# Design review: a nanobody against a carboxymuconolactone decarboxylase family protein

The starting design was a 122-residue nanobody modelled against a carboxymuconolactone decarboxylase family protein from a Chloroflexota bacterium. All structures and binding outcomes here came from computer prediction, and none was measured.

Target sequence: MTQQTEEESPIRALLGDVAPRLADLTEEVVVDQLWEHEGGISKRDRSFMTVATLTALYRTEQLRAHIGMALENGVTREEIGEIITHMAAYAGWPCAVNAAIVAGEVYEELDG

Starting nanobody: QVQLQESGGGLVQAGGSLRLSCAASGRTLNNYIVGWFRQAPGKEREFVAAVIVREGRTYNADSVKGRFTISRDNAKNTVSLQMNSLKPEDTAVYYCAAVPQYKLYSRPWSYWGQGTQVTVSS

Here is the predicted structure of the unmutated complex.
Amino acid sequence: MTQQTEEESPIRALLGDVAPRLADLTEEVVVDQLWEHEGGISKRDRSFMTVATLTALYRTEQLRAHIGMALENGVTREEIGEIITHMAAYAGWPCAVNAAIVAGEVYEELDG
Amino acid sequence: QVQLQESGGGLVQAGGSLRLSCAASGRTLNNYIVGWFRQAPGKEREFVAAVIVREGRTYNADSVKGRFTISRDNAKNTVSLQMNSLKPEDTAVYYCAAVPQYKLYSRPWSYWGQGTQVTVSS
Repeated sequence: MTQQTEEESPIRALLGDVAPRLADLTEEVVVDQLWEHEGGISKRDRSFMTVATLTALYRTEQLRAHIGMALENGVTREEIGEIITHMAAYAGWPCAVNAAIVAGEVYEELDG
Repeated sequence: QVQLQESGGGLVQAGGSLRLSCAASGRTLNNYIVGWFRQAPGKEREFVAAVIVREGRTYNADSVKGRFTISRDNAKNTVSLQMNSLKPEDTAVYYCAAVPQYKLYSRPWSYWGQGTQVTVSS
């Protein structure tokens, strides 16, 4: 346990100097208490909602991370495309086009 | 999938400079976040600097701000740490680490090098 937890997370490395409490809360609340919560909705369902929300809010950097996380949580590339397409109708066409471009970039990285 | 190898460590007098390099094989680092960490004897590993390779955006720990500069060389598939104005307290084993940019929220960092020793003498 302690050996594998001695490593600093990527989010702590990026935020720790500027906003150390935000880094702490991100790990403690968002990761440990929200995403790792057993029961209720699945990680897959959480990823559906998160990708849709970040698409709508035009949050390109966070969307990039969460498309990758969605794939790890069992959301398929086809499903990501359907989420994005759905959001064009409810959040606007430009944010959906942006999200599709971001998804393509993630897929290109994964495919090598 | 990616393998990291540090180089450039050694012995240097206080006030001197060293340049560490982290070479990657297996995959290009373009879609990775790459960081440098250090661990002095008897102390916990601490963050030194990081770069989002695709964007070139860098982050430095306060303890090294102004003295260390992290940079990327996409052609050589390397990330470097230029260390200036070295102090004895900078003595440590320096490690590079990488994580795919899409795994930003994961714990821990996905790949680590073996480390390179930096010793700063008075």

Residues are numbered sequentially along each chain, not by an antibody scheme. The binder's CDR3 lay across the target's helices, from Pro10 and Ile11 to Ala65 and Leu110, with salt bridges to Glu27, Asp32 and Glu72. CDR1 and CDR2 met at target Leu14, and CDR1 also reached target Glu109. Framework aromatics rested on the target's N-terminal loop and neighbouring Ala13.

Each design below was compared with the reference, meaning the best design up to that point, initially this one.

## 1. Arg27 to Ile

With Arg27 to Ile in the binder's CDR1, predicted affinity matched the reference. Arginine had hydrogen-bonded to the backbone of target Glu109, whereas isoleucine, with no side-chain donor, made no steady contact. That bond appeared dispensable. The swap was not kept.

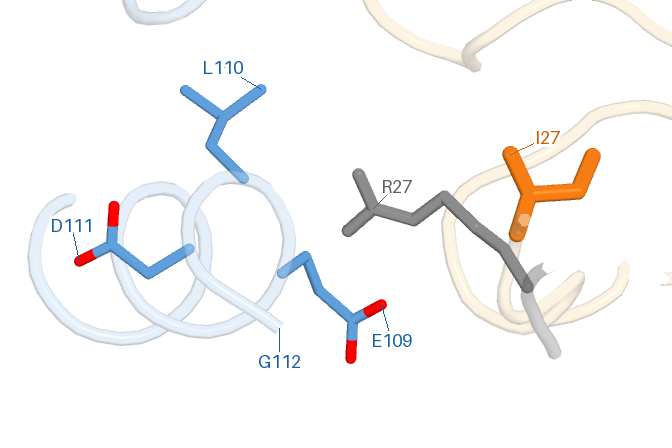
Arg27 to Ile near target Glu109 and Leu110, with the old side chain gray, the new one orange and target residues blue. Each close-up shows one of several predicted models, with close polar atoms joined by dashes; the text follows the consensus of the predictions, so the two can differ.

## 2. Lys103 to Arg

The binder with Lys103 to Arg in CDR3 was predicted to perform about as well as the reference. Both residues formed a salt bridge with target Glu72, so either positive group seemed to serve. Lysine stayed.

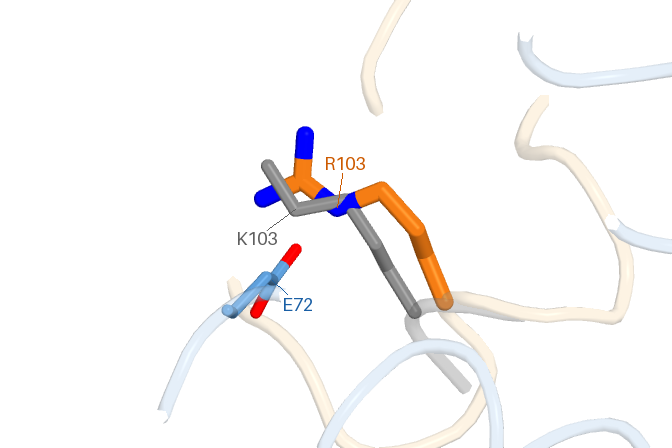
Lys103 to Arg beside target Glu72.

## 3. Ile33 to Gln and Arg107 to Leu

Given Ile33 to Gln in CDR1 and Arg107 to Leu in CDR3, the model expected diminished binding. Isoleucine had packed against target Leu14, and arginine had paired with target Glu27 and Asp32. The variant could not be placed reliably. A polar group in a hydrophobic contact and the loss of a charge partner were both plausible, inseparable causes. Neither swap was kept.

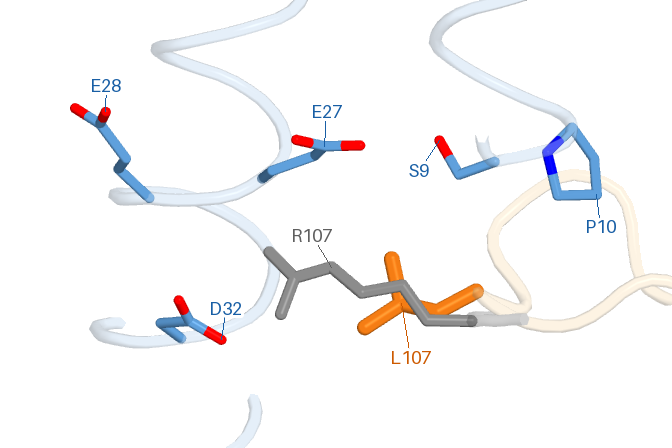
Arg107 to Leu near target Glu27 and Asp32.

## 4. Tyr59 to Arg and Tyr105 to Asn

Tyr59 to Arg in CDR2 came with Tyr105 to Asn in CDR3, and predicted affinity was maintained. Arg59 preserved tyrosine's contact with target Leu14, adding salt bridges to Glu8 and Asp17 and hydrogen bonds to the backbone of Arg12 and Ala13. The smaller Asn105 held target Thr26 but lost Ile11, Ala65 and His66. Gain and loss may have cancelled, or both may have mattered little. The reference stood.

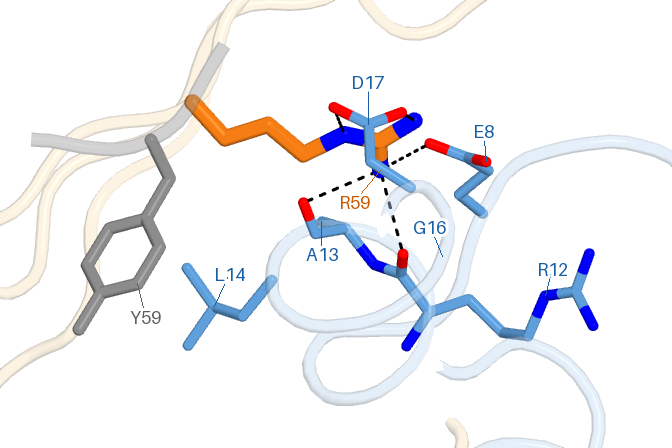
Tyr59 to Arg among target Glu8, Ala13, Leu14 and Asp17.

## 5. Trp109 to Glu

With Trp109 to Glu in the binder's CDR3, predicted affinity fell far below the reference. Tryptophan had covered target Ser9 and Pro10 and hydrogen-bonded to the backbone of Glu8. No dependable pose emerged with glutamate, which probably suffered from lacking the broad ring and bringing negative charge to an acidic loop. Tryptophan stayed.

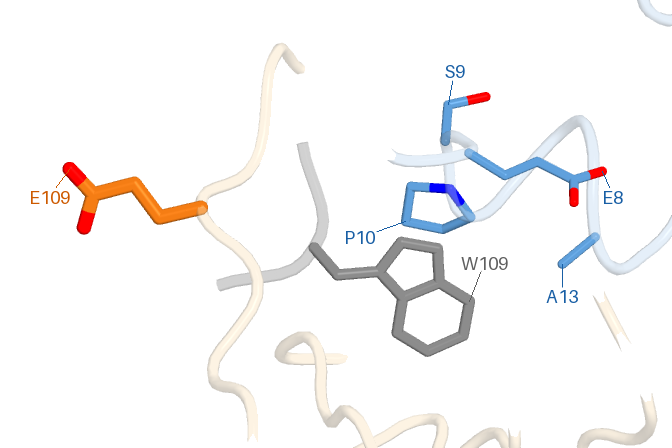
Trp109 to Glu, laid onto the reference pose beside target Glu8, Ser9 and Pro10.

## 6. Tyr102 to Trp

The binder carrying Tyr102 to Trp in CDR3 was predicted to match the reference. Tyrosine had lain against target Gly68, Val106 and Leu110. The larger ring retained Gly68 and traded the others for Ala65, Met69 and Glu72, suggesting that this surface accepted either aromatic. The swap was not adopted.

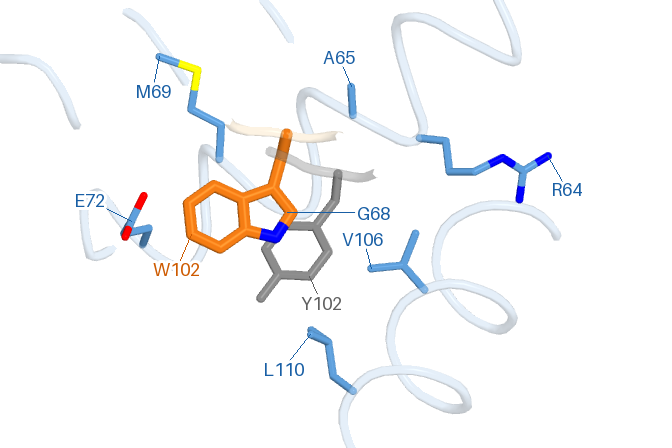
Tyr102 to Trp among target Ala65, Gly68, Met69, Glu72, Val106 and Leu110.

## 7. Asn31 to Tyr and Ser106 to Thr

Given Asn31 to Tyr in CDR1 and Ser106 to Thr in CDR3, the model expected essentially unaltered binding. Tyrosine leaned on target Glu109 as asparagine had, and threonine, like serine, only grazed target Ser9 and Pro10. The added bulk found no new partner, and both swaps were dropped.

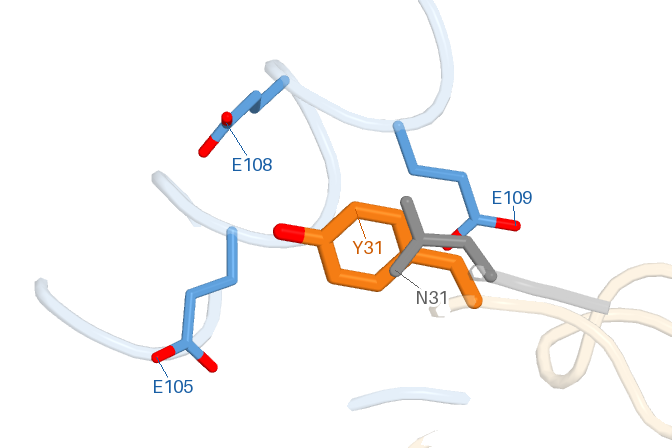
Asn31 to Tyr near target Glu105, Glu108 and Glu109.

## 8. Tyr105 to Phe

For Tyr105 to Phe in CDR3, predicted affinity held level. Without the hydroxyl, the ring still met target Ala65 and His66 but no longer Ile11 or Thr26. The hydroxyl and those lost contacts seemed to contribute little. Tyrosine stayed.

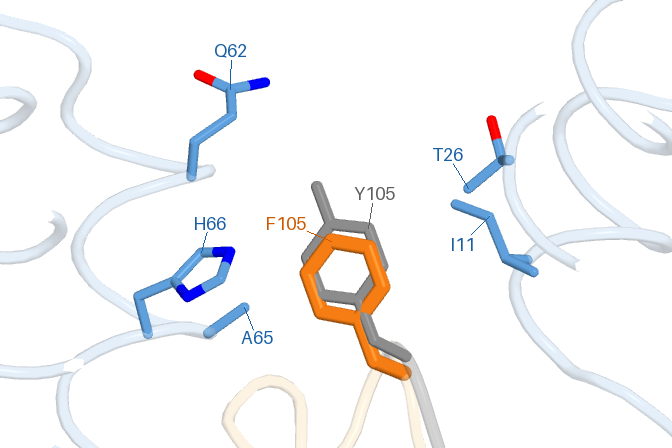
Tyr105 to Phe among target Ile11, Thr26, Ala65 and His66.

## 9. Arg27 to Glu

With Arg27 to Glu in the binder's CDR1, predicted affinity was comparable to the reference. The hydrogen bond to the backbone of target Glu109 disappeared, and binder Arg54 formed a salt bridge with that residue. Like isoleucine, glutamate had no steady partner, so the position appeared indifferent even to charge reversal. The swap was not kept.

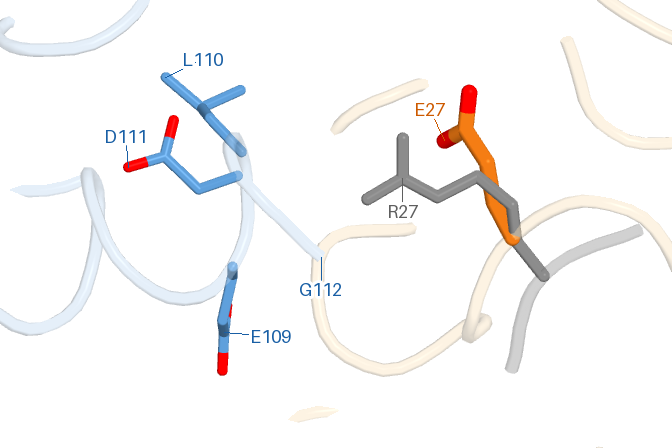
Binder Arg27 to Glu near target Glu109, Leu110 and Asp111.

## 10. Asn31 to Ser

The binder with Asn31 to Ser in CDR1 was predicted to equal the reference. Serine retained asparagine's contact with target Glu109, and binder Arg54 again bridged to that glutamate. The new pairing evidently brought no net benefit here, and the reference stood.

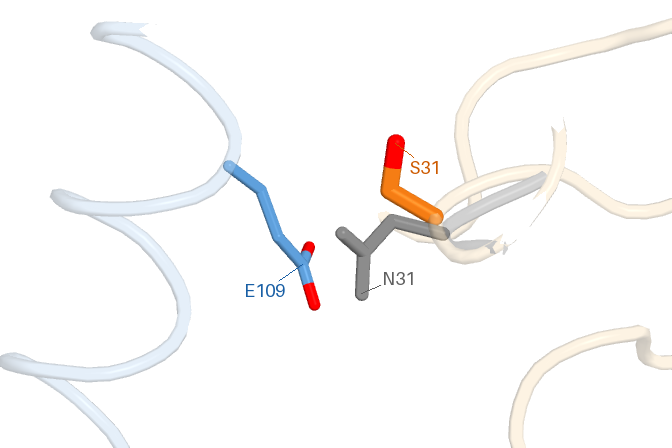
Asn31 to Ser beside target Glu109.

## 11. Lys103 to Asn and Trp109 to Tyr

Given Lys103 to Asn and Trp109 to Tyr, both in CDR3, the model expected greatly diminished binding. The pose was too uncertain to read. Asparagine could not reproduce lysine's salt bridge to target Glu72, and tyrosine offered a smaller ring to target Ser9 and Pro10. The glutamate result in design 5 made losing tryptophan a likely cause, although this pair did not isolate it. Both swaps were discarded.

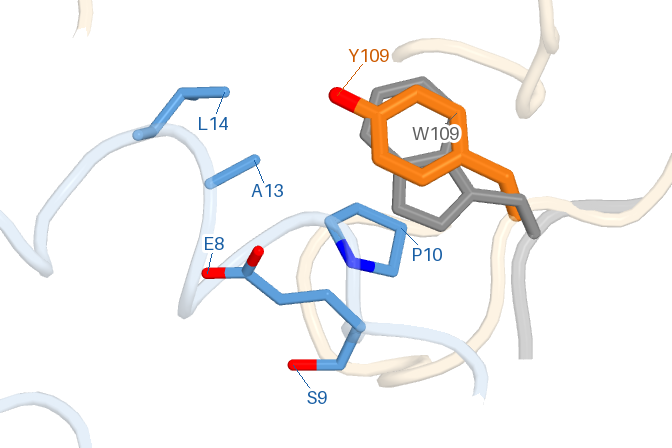
Trp109 to Tyr, laid onto the reference pose beside target Glu8, Ser9 and Pro10.

## 12. Pro108 to Ala

For Pro108 to Ala in CDR3, predicted affinity improved. Proline had made no steady contact, alanine merely brushed target Pro10, and binder Tyr105 lost touch with target Ile11. These contacts did not explain the gain. Freeing the backbone between binder Arg107 and Trp109 may have let the loop settle better. This design became the reference.

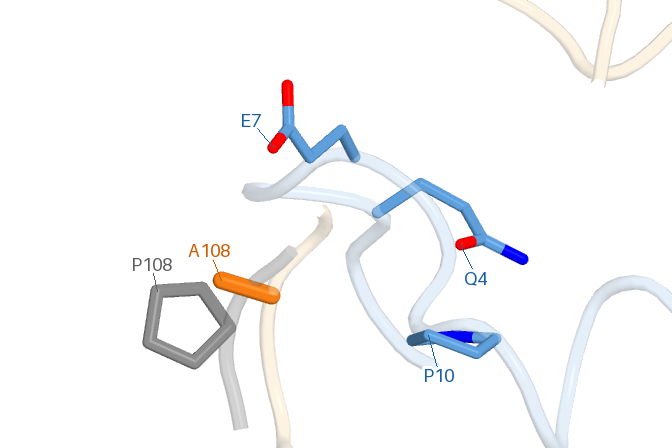
Pro108 to Ala near target Gln4, Glu7 and Pro10.

## 13. Asn31 to Gly and Tyr59 to Val

With Asn31 to Gly in CDR1 and Tyr59 to Val in CDR2, predicted affinity rose above the reference. Glycine all but gave up the contact with target Glu109, while valine preserved the hydrophobic contact with target Leu14. Binder Arg54 bridged to target Glu109, and backbone hydrogen bonds appeared between binder Asp62 and target Asp17, and between binder Arg107 and target Glu27.

Smaller side chains may have allowed closer seating, but neither swap could be credited alone. Both were carried forward.

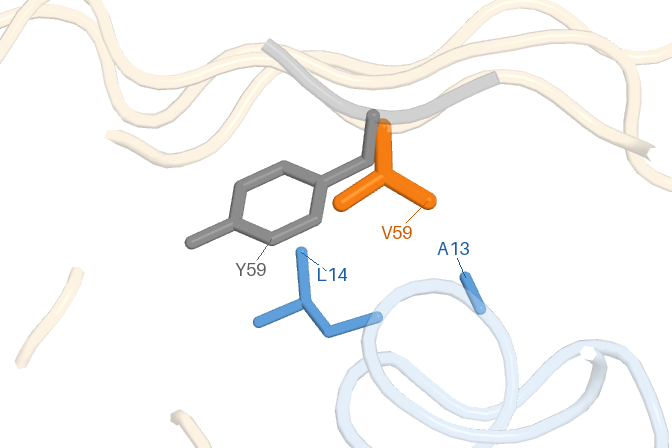
Tyr59 to Val beside target Ala13 and Leu14.

## 14. Gln101 to Arg

The binder with Gln101 to Arg in CDR3 was predicted to outbind the reference by a wide margin. Glutamine had rested against target Arg64. Arginine did too, but also packed on target Ala65 and formed a salt bridge with Glu109. Its length and charge probably suited this site, combining packing along the helix with reach to an acid.

Binder Glu55 now paired with target Arg64, and binder Tyr105 gained target Val30 and Val31. Binder Lys103 lost its bridge to target Glu72, and binder Arg27 its bond to target Glu109, suggesting neither was essential. This design became the reference.

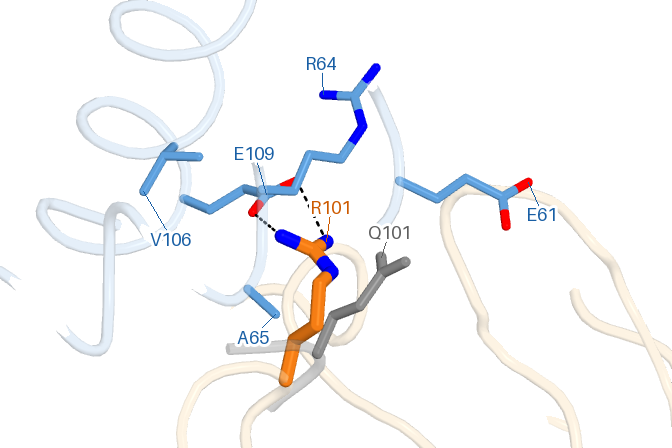
Gln101 to Arg among target Glu61, Arg64, Ala65 and Glu109.

## 15. Arg101 to Tyr

Given Arg101 to Tyr in CDR3, the model expected weaker binding. The ring still packed on target Arg64 and Ala65 but could not form a salt bridge with Glu109, and binder Glu55 lost its pairing with target Arg64. A new hydrogen bond from binder Asn30 to target Glu109 apparently did not compensate. Positive charge seemed to matter beyond bulk, and arginine stayed.

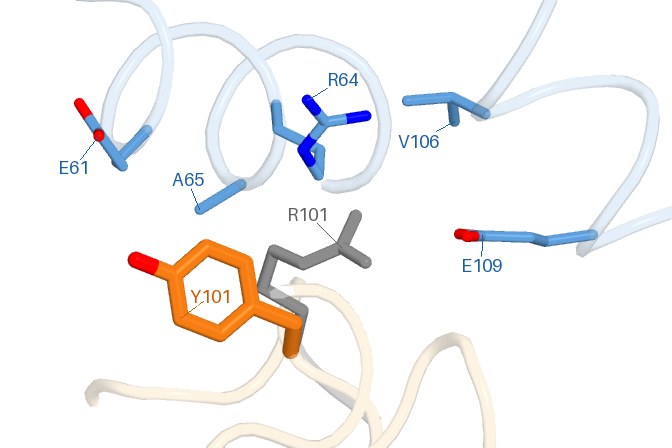
Arg101 to Tyr among target Arg64, Ala65 and Glu109.

## 16. Arg54 to Asn

For Arg54 to Asn in CDR2, predicted affinity worsened sharply. Despite lying near the like-charged target Arg64, arginine had packed against it and bridged to target Glu105 and Glu109. The short, neutral asparagine made no steady contact. Binder Ile52 also left target Leu14, while binder Glu55 and Arg57 lost their bridges to target Arg64 and Glu61, respectively. Arg54 therefore seemed to anchor CDR2, and it was retained.

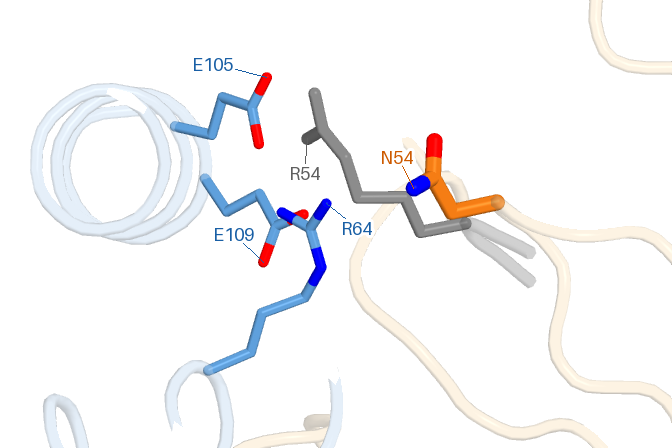
Arg54 to Asn near target Arg64, Glu105 and Glu109.

## 17. Ile33 to Leu and Arg101 to Glu

With Ile33 to Leu in CDR1 and Arg101 to Glu in CDR3, predicted affinity decreased. Leucine kept the contact with target Leu14 and added Pro10. Glutamate scarcely reached target Arg64 and Ala65 and lost the bridge to Glu109. Binder Arg54 and Glu55 also parted from target Glu105 and Arg64, respectively. Charge reversal was the likelier cause, consistent with design 15, though leucine was never tested alone. Neither swap was kept.

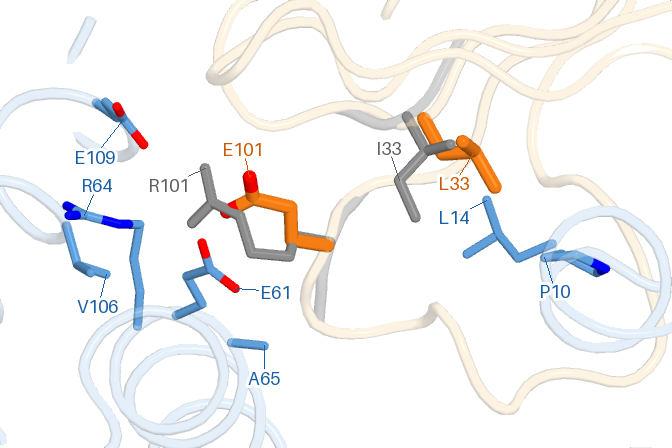
Ile33 to Leu and Arg101 to Glu near target Pro10, Leu14, Arg64, Ala65 and Glu109.

## The best design and what the target wants

Design 14 was the best overall, combining Asn31 to Gly, Tyr59 to Val, Gln101 to Arg and Pro108 to Ala. It was predicted to bind far better than the start, with a confidently modelled interface.

Final nanobody: QVQLQESGGGLVQAGGSLRLSCAASGRTLNGYIVGWFRQAPGKEREFVAAVIVREGRTVNADSVKGRFTISRDNAKNTVSLQMNSLKPEDTAVYYCAAVPRYKLYSRAWSYWGQGTQVTVSS

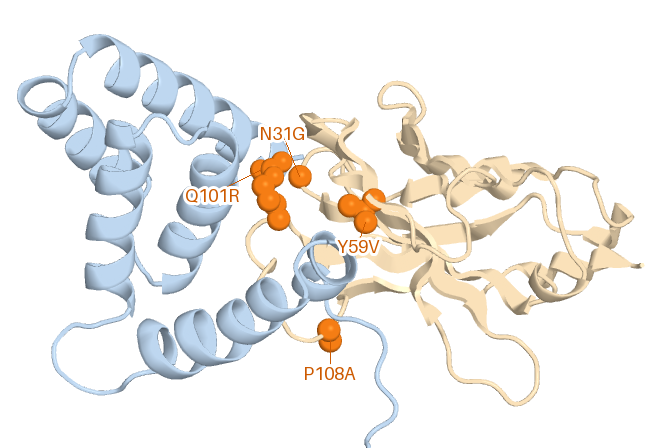
The final complex, with the target pale blue, the binder pale orange and side chains that differ from the start as orange spheres.

The predictions favored long, positive side chains at binder positions 54 and 101, packing against target Arg64 while reaching the acidic patch of Glu105 and Glu109. They also favored tryptophan at binder 109, over target Ser9 and Pro10, and alanine rather than proline just before it.

With support only from paired swaps, they favored hydrophobic cover for target Leu14 from binder Ile33 and Val59, glycine at binder 31, and Arg107 facing target Glu27 and Asp32. In the starting design, binder positions 102 and 105 accepted other aromatics, and position 27 tolerated very different chemistry.

The predictions argued against shortening and neutralizing binder Arg54, removing the positive charge at 101, or giving up Trp109, particularly for an acid. Extra salt bridges did not always improve predicted binding, so their placement seemed to matter most.